# Mutational analysis of a minibinder against an Mth938-like protein

The target is an Mth938-like domain-containing protein from Alphaproteobacteria.

Target sequence: MDVTPRISSDSKVIQAYKGGKFKVSGEDFSGGVMVFPTDVKPWSAAENINQLTEEDFAPILAAKDDFEVLLIGTGADFAFLDPKLKAFLQKNGITPELMNTGAACRTFNVLLSEGRKVCAAMLPA

Starting binder sequence: SESEEEIISRYKEALIDMGAALMRRKDTEEVRRVIRKALRAIKEGDLEGMREAVREILELRQQ

The two are predicted to dock like this:
Amino acid sequence: MDVTPRISSDSKVIQAYKGGKFKVSGEDFSGGVMVFPTDVKPWSAAENINQLTEEDFAPILAAKDDFEVLLIGTGADFAFLDPKLKAFLQKNGITPELMNTGAACRTFNVLLSEGRKVCAAMLPA
Amino acid sequence: SESEEEIISRYKEALIDMGAALMRRKDTEEVRRVIRKALRAIKEGDLEGMREAVREILELRQQ
């Protein structure tokens, strides 16, 4: 029996984001999460954007050929990324889109439904 | 199942958030034009127009 889903069965979908937790394709995560097109992993122990370092982006850079858009969920409220980290990402060919974590979750799912390959690296809200 | 109104709301929110993110780092006349087009589609409840605006923003962010 042929199934032709709009979204591949291997695609990761963000189902819930509440109280510092995420549910991604049926799996629960407490704390930060990196959602790739077909993989999901815990991300950084940082509770706010000021605690991020270049090392937190290493797994994202390693997978940069797997996505065309990087969303950074900055936590409950919008926050700017350290300019040195932004420059580091740009030097490596990645221009991130910054928004609060709720916005990142919602934007990720819309871009997924548009057939785009997206990475969402999100601090807990 | 998601209603048409819920789908429109999701696209409206995503467009607002993507547009804001792009404007914060790339304020050009071309970006402003696409954002005005997106806002018009939102006002009209034009889902196909909103989907097109998503594609246009994604193209502009790479330039």

All structures, and all gains, losses and neutral effects, are computed estimates rather than measurements.

(1) The L22->A, R51->K mutant of the binder is predicted to engage the target about as strongly as the parent sequence, here the starting design. L22, in binder helix 1, only grazes target E97, so alanine gives up little. In helix 3, K51 still packs against target E114 but lacks the arginine's salt bridge and its closeness to the like-charged target R6, changes that may offset each other. The parent is kept.

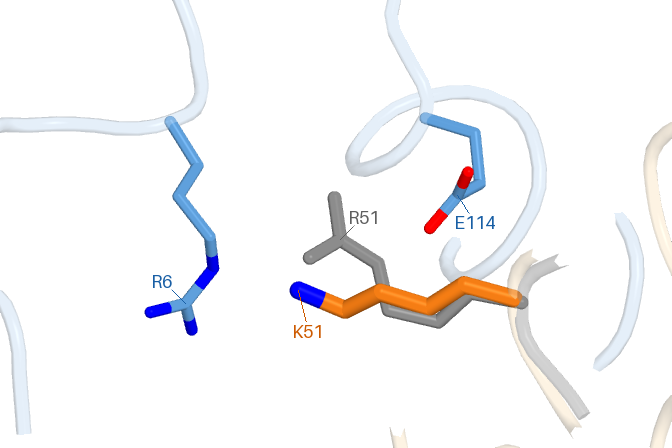
R51->K beside target R6 and E114, with the old side chain gray, the new one orange and target residues blue. Throughout, dashed lines are the polar contacts of just the one model drawn; some don't hold up in repeat predictions, and the text doesn't count them.

(2) Here R51->Q and R55->A lower predicted binding. Both helix 3 arginines form salt bridges with target E114. Q51 substitutes a hydrogen bond, while A55 merely brushes target R116. Since the previous mutant tolerates losing the bridge from position 51, the likely cost is the loss of R55 or of positive charge at both positions. Neither mutation is kept.

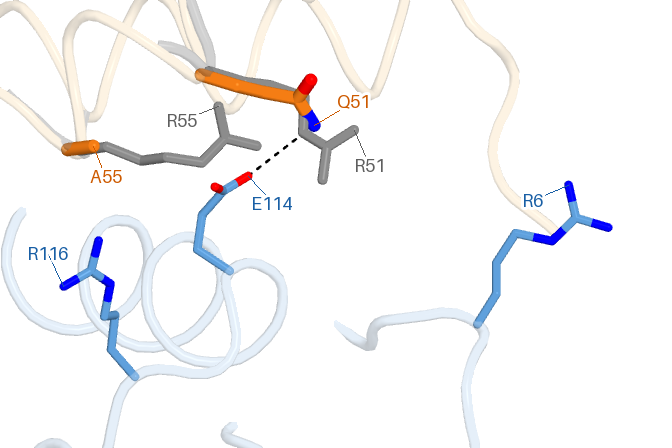
R51->Q and R55->A with target R6, E114 and R116.

(3) Carrying L22->Q, R24->H and L58->F, the modelled complex appears far less stable than with the parent sequence. No reliable binding mode emerges. In the parent, R24 in helix 1 lies against target F78 and hydrogen-bonds to the target backbone at L98, while L58 in helix 3 packs against target L111 and R116. Histidine may be too short and phenylalanine too bulky, but their effects cannot be separated.

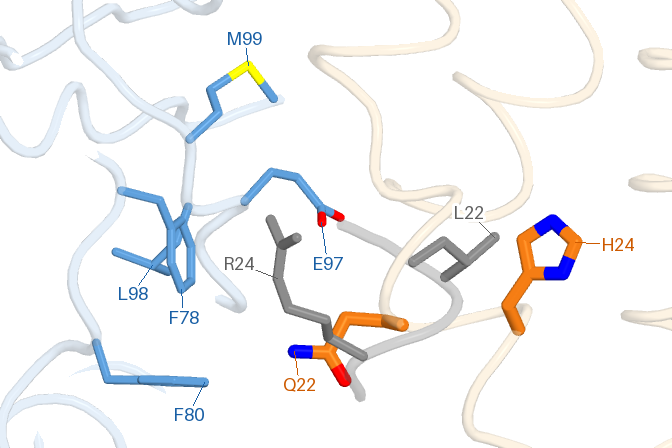
R24->H and L22->Q, overlaid on the parent pose, near target F78, E97 and L98.

(4) When R25->D, L58->R and R61->E are introduced into the parent sequence, predicted binding declines sharply. Binder R25 and R61 normally reach target E97 from helices 1 and 3, each making a salt bridge. The mutant has no dependable pose, plausibly because it sets acids against that glutamate and an arginine against target R116.

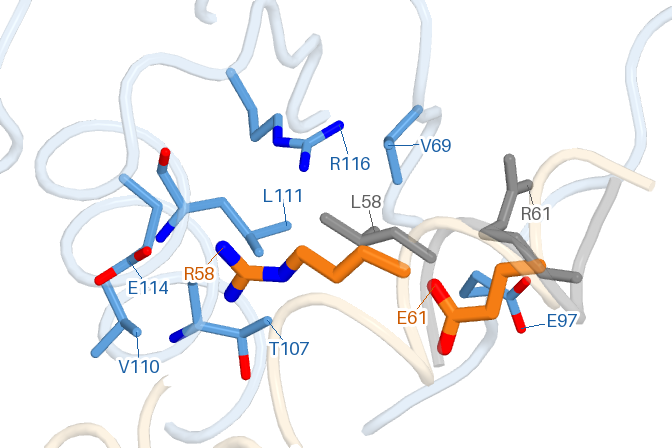
R61->E and L58->R, overlaid on the parent pose, near target V69, E97, L111 and R116.

(5) The R10->L, R61->S mutant is expected to bind about as strongly as the parent sequence, which is retained. Position 10 in helix 1 only skims target V110 with either side chain. S61 gives up the salt bridge to target E97, packing on V69 and hydrogen bonds to the E68 and T95 backbone. Binder L58 meanwhile trades target L111 for V69. Despite its many contacts, R61 seems dispensable.

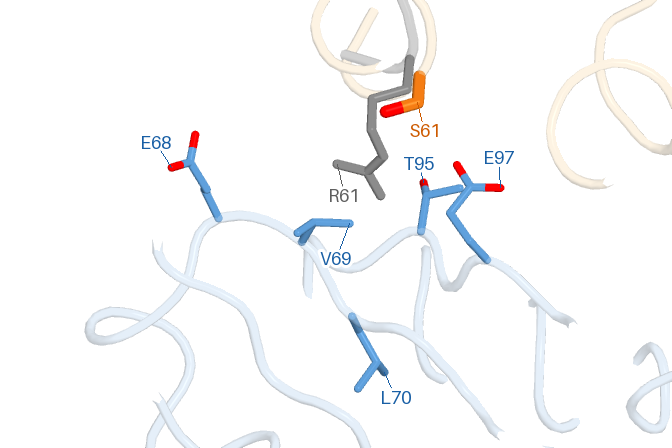
R61->S with target E68, V69, T95 and E97.

(6) Here R10->Q, Y11->L and L22->I greatly lower predicted binding, leaving the pose unresolved. Positions 10 and 22 are peripheral, whereas Y11 in helix 1 packs against target V110 and E114 and hydrogen-bonds to S113 and E114. Leucine lacks both the ring and the hydroxyl, making it the likeliest cause.

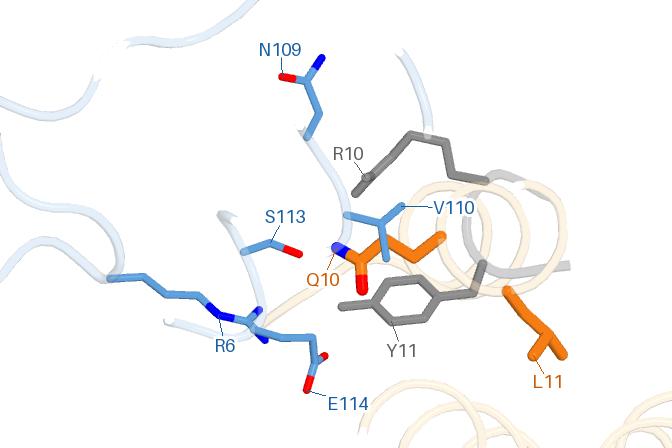
Y11->L and R10->Q, overlaid on the parent pose, near target V110, S113 and E114.

(7) With E13->D, M18->Q and L22->H in helix 1, the computed complex appears much less stable than the parent's. It has no well-defined arrangement. Shortening E13 could strain its salt bridge to target R106, and glutamine puts a polar amide where M18 covers target T107 and L111. Either might contribute.

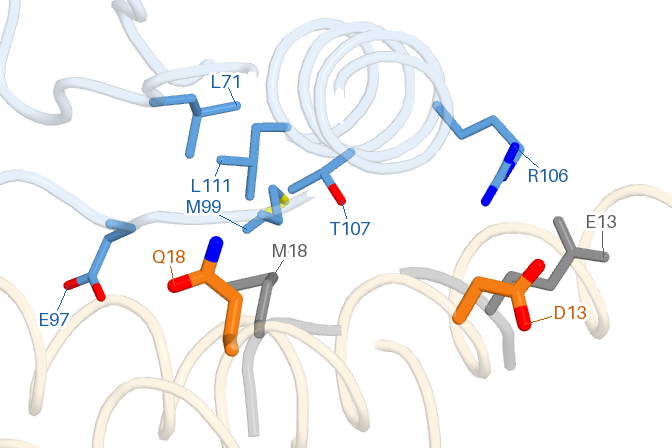
E13->D and M18->Q, overlaid on the parent pose, near target R106, T107 and L111.

(8) When R10->V and Y11->F enter the parent sequence, predicted binding falls steeply. No convincing pose remains. Phenylalanine keeps the ring but cannot hydrogen-bond through its side chain to target S113 or E114, which suggests that the hydroxyl matters. Valine's poor fit to helices could also play a part.

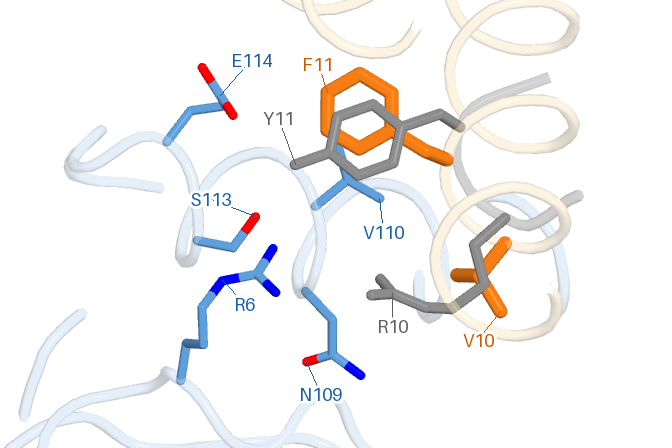
Y11->F and R10->V with target V110, S113 and E114.

(9) The E13->W, L22->N mutant is predicted to engage the target far less strongly than the parent sequence. Its placement is uncertain. Tryptophan replaces the acid facing target R106 with a large neutral ring. L22 has little target contact to lose, although asparagine there might weaken helix 1.

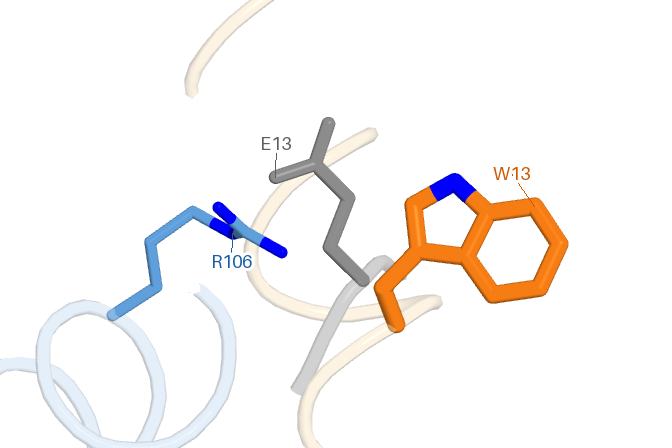
E13->W, overlaid on the parent pose, beside target R106.

(10) Here Y11->I, A21->V and L58->I lower expected binding substantially. The mutant cannot be docked with confidence. Isoleucine removes the tyrosine's hydrogen bonding, and valine adds bulk where A21 in helix 1 just reaches target E97, L98 and M99. All the new side chains are β-branched, which may also destabilize the binder's helices.

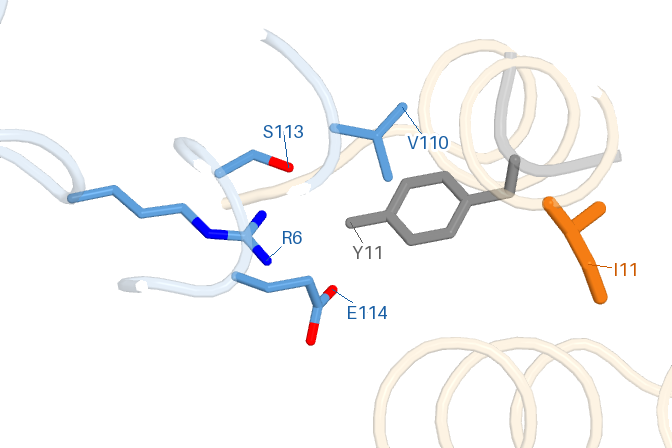
Y11->I, overlaid on the parent pose, near target V110, S113 and E114.

(11) Carrying D17->S and A21->E in helix 1, the modelled complex appears less stable than the parent's. S17 packs against target M99, giving up the aspartate's contact with A103 and salt bridge to R106. E21 hydrogen-bonds to the target L98 backbone as binder R24 loses that bond, and it brings negative charge close to target E97. Poorer charge matching probably outweighs new packing by binder R10 and E13.

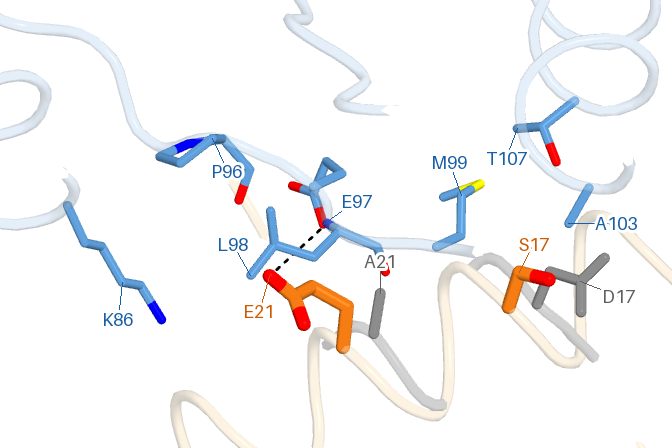
A21->E and D17->S with target E97, L98, M99 and A103.

(12) When E5->R, A20->N and R61->M are introduced into the parent sequence, predicted binding improves. Positions 5 and 20 in helix 1 make no lasting target contact before or after. M61 packs against target E97 without the arginine's salt bridge or backbone hydrogen bonds. Nearby, binder L58 gains contact with target V69, and binder Q62 hydrogen-bonds to target E68. This rearrangement may explain the gain, though no mutation is isolated. The mutant becomes the parent sequence.

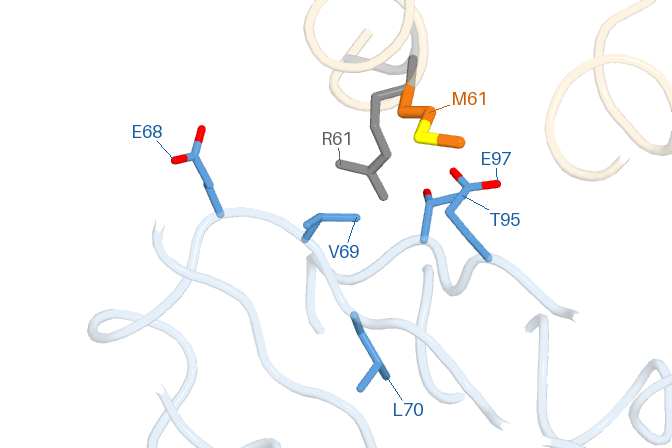
R61->M with target E68, V69, T95 and E97.

(13) The E4->D, R25->Y, L47->P mutant is expected to bind far less strongly than the new parent sequence. Y25 packs against target F80 and K86, abandoning T95 and the salt bridge to E97. Positions 4 and 47 stay clear of the target, but proline may distort helix 3, so the lost bridge is only one candidate cause.

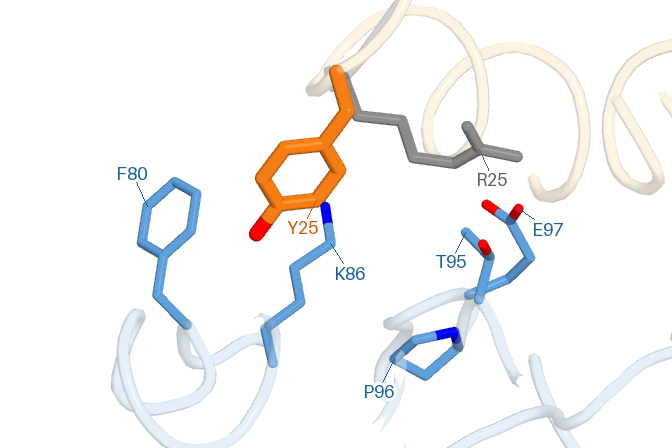
R25->Y with target F80, K86, T95 and E97.

(14) Here I57->L and Q62->K in helix 3 raise predicted binding. K62 replaces hydrogen bonds to target E68 with packing and a salt bridge, a plausible benefit despite the nearby target R116. L57 makes no steady target contact, though leucine suits helices better than isoleucine. Binder A21 and V54 gain packing on target E97 and V110, respectively. Binder Y11 loses its bond to target S113, M18 leaves target L111, and E13 packs on target R106 without a salt bridge. Both mutations are carried forward.

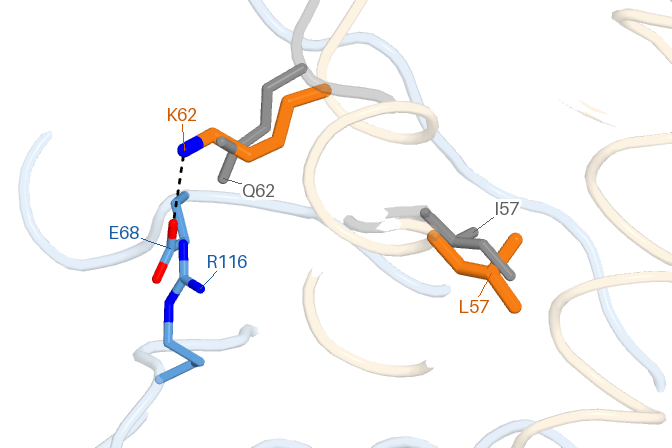
Q62->K and I57->L with target E68 and R116.

(15) Carrying E2->W and E13->K, the computed complex appears far less stable than with the updated parent sequence. No credible pose is found. E2 lies in the binder's N-terminal loop without steady target contact, so the more obvious suspect is K13, whose positive charge would face target R106.

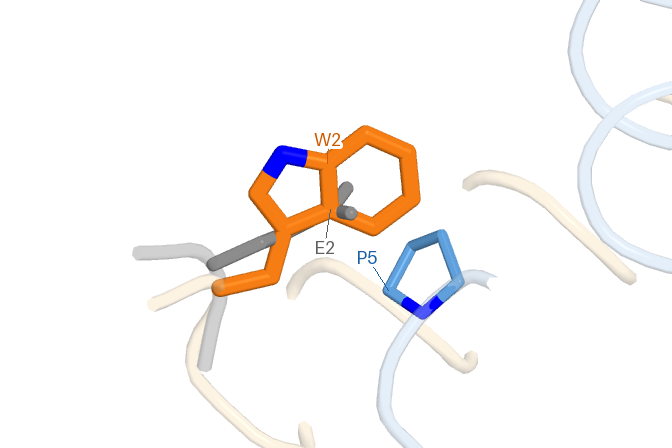
E2->W, overlaid on the parent pose, near target P5.

(16) When R10->V and R24->F are placed in the parent sequence, predicted binding declines. F24 packs against target F80 instead of F78 and cannot supply the hydrogen bond to the L98 backbone, a likely cost. Binder Y11, E13 and M18 recover the contacts lost in mutant 14, without rescuing the result. V10 remains peripheral, and the survival of a pose here points further toward Y11->F as the difficulty in mutant 8.

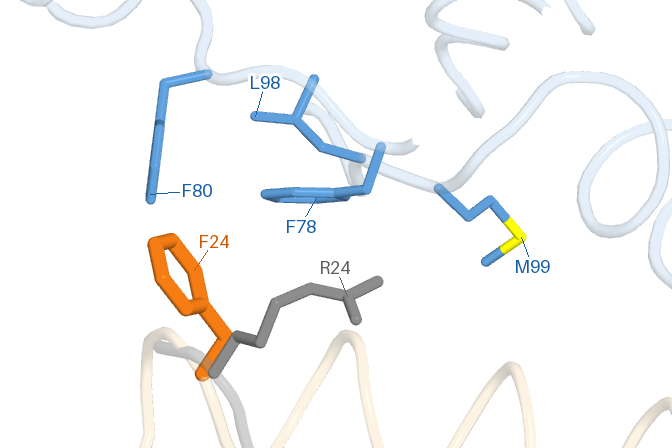
R24->F with target F78, F80, L98 and M99.

(17) The E2->K, Y11->P mutant is predicted to engage the target much less strongly than the parent sequence. K2 makes no persistent contact. P11 only grazes target V110, losing the packing and hydrogen bond to E114, and the binder shifts. Proline probably disturbs helix 1 as well as removing the tyrosine's interactions.

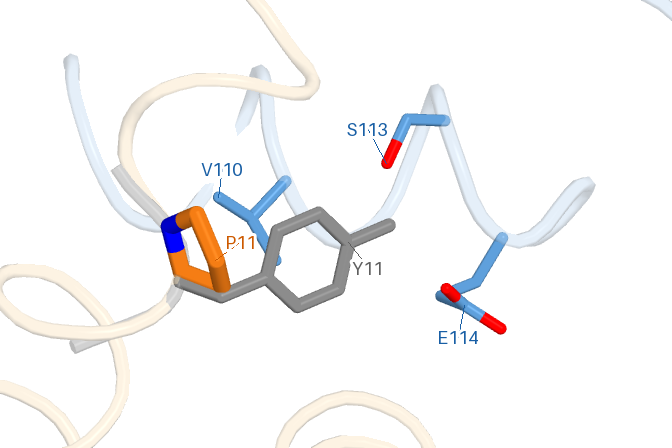
Y11->P with target V110, S113 and E114.

(18) Here E4->D, R24->L and R25->F sharply lower predicted binding. D4 stays off the interface. L24 keeps contact with target F78 but loses the bond to the L98 backbone, while F25 exchanges the E97 salt bridge for packing on target F80. The pose moves, and binder A21 leaves target E97. Hydrophobic contact seems a poor substitute for these polar interactions.

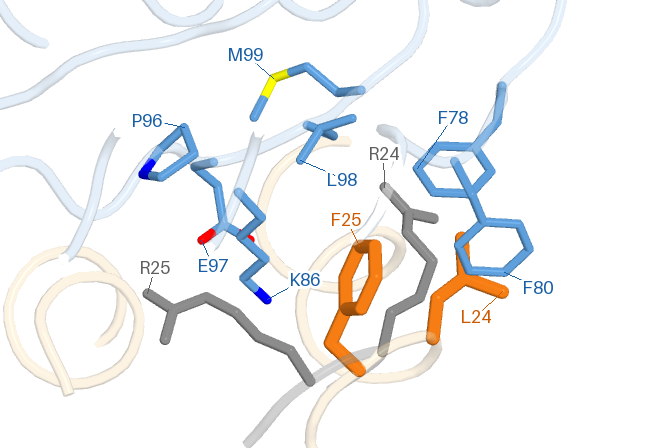
R25->F and R24->L with target F78, F80, E97 and L98.

(19) With E2->Q, D17->K and L58->D, the modelled complex appears far less stable than the parent's. No pose is well supported. Position 2 has no regular target partner, but K17 turns a salt bridge with target R106 into a probable repulsion, and D58 would place a charge against the hydrophobic target V69 and L111. The parent is kept.

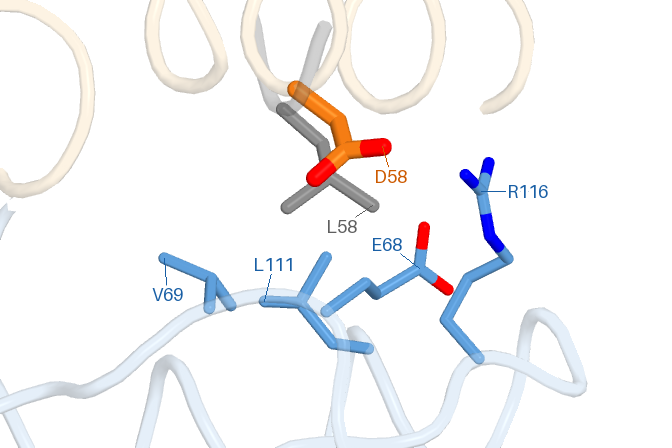
L58->D, overlaid on the parent pose, near target V69, L111 and R116.

The best design is mutant 14, which carries E5->R, A20->N, I57->L, R61->M and Q62->K. It has a confidently modelled interface and is predicted to bind far better than the starting design.

Final binder sequence: SESEREIISRYKEALIDMGNALMRRKDTEEVRRVIRKALRAIKEGDLEGMREAVRELLELMKQ

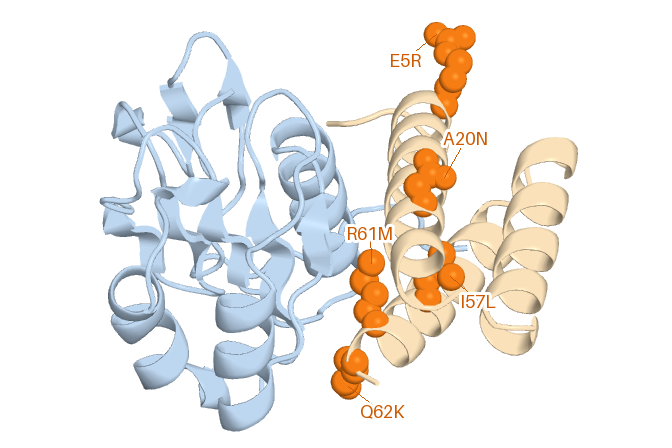
The whole final complex, with the target pale blue, the binder pale orange and side chains that differ from the start as orange spheres.

Because every mutant combines changes, preferences at single positions are inferences. The predictions favor a nonpolar center, with binder A14 and V54 on target V110, M18 on T107, and L58 against V69 and L111. Beside it, they favor tyrosine at position 11, which both packs against and hydrogen-bonds to target E114. Every mutant replacing Y11 or L58 fares far worse.

Around this center, the predictions favor complementary charge: acidic binder E13 and D17 toward target R106, R25 toward target E97, R51 and R55 toward target E114, and K62 toward target E68. Position 24 appears to need a long hydrogen-bond donor that reaches the target L98 backbone, while position 61 does well with uncharged methionine. The predictions disfavor acids near target E97, lysines facing target R106, hydrophobic replacements for binder R24 and R25, charge at position 58, and proline within the binder's helices.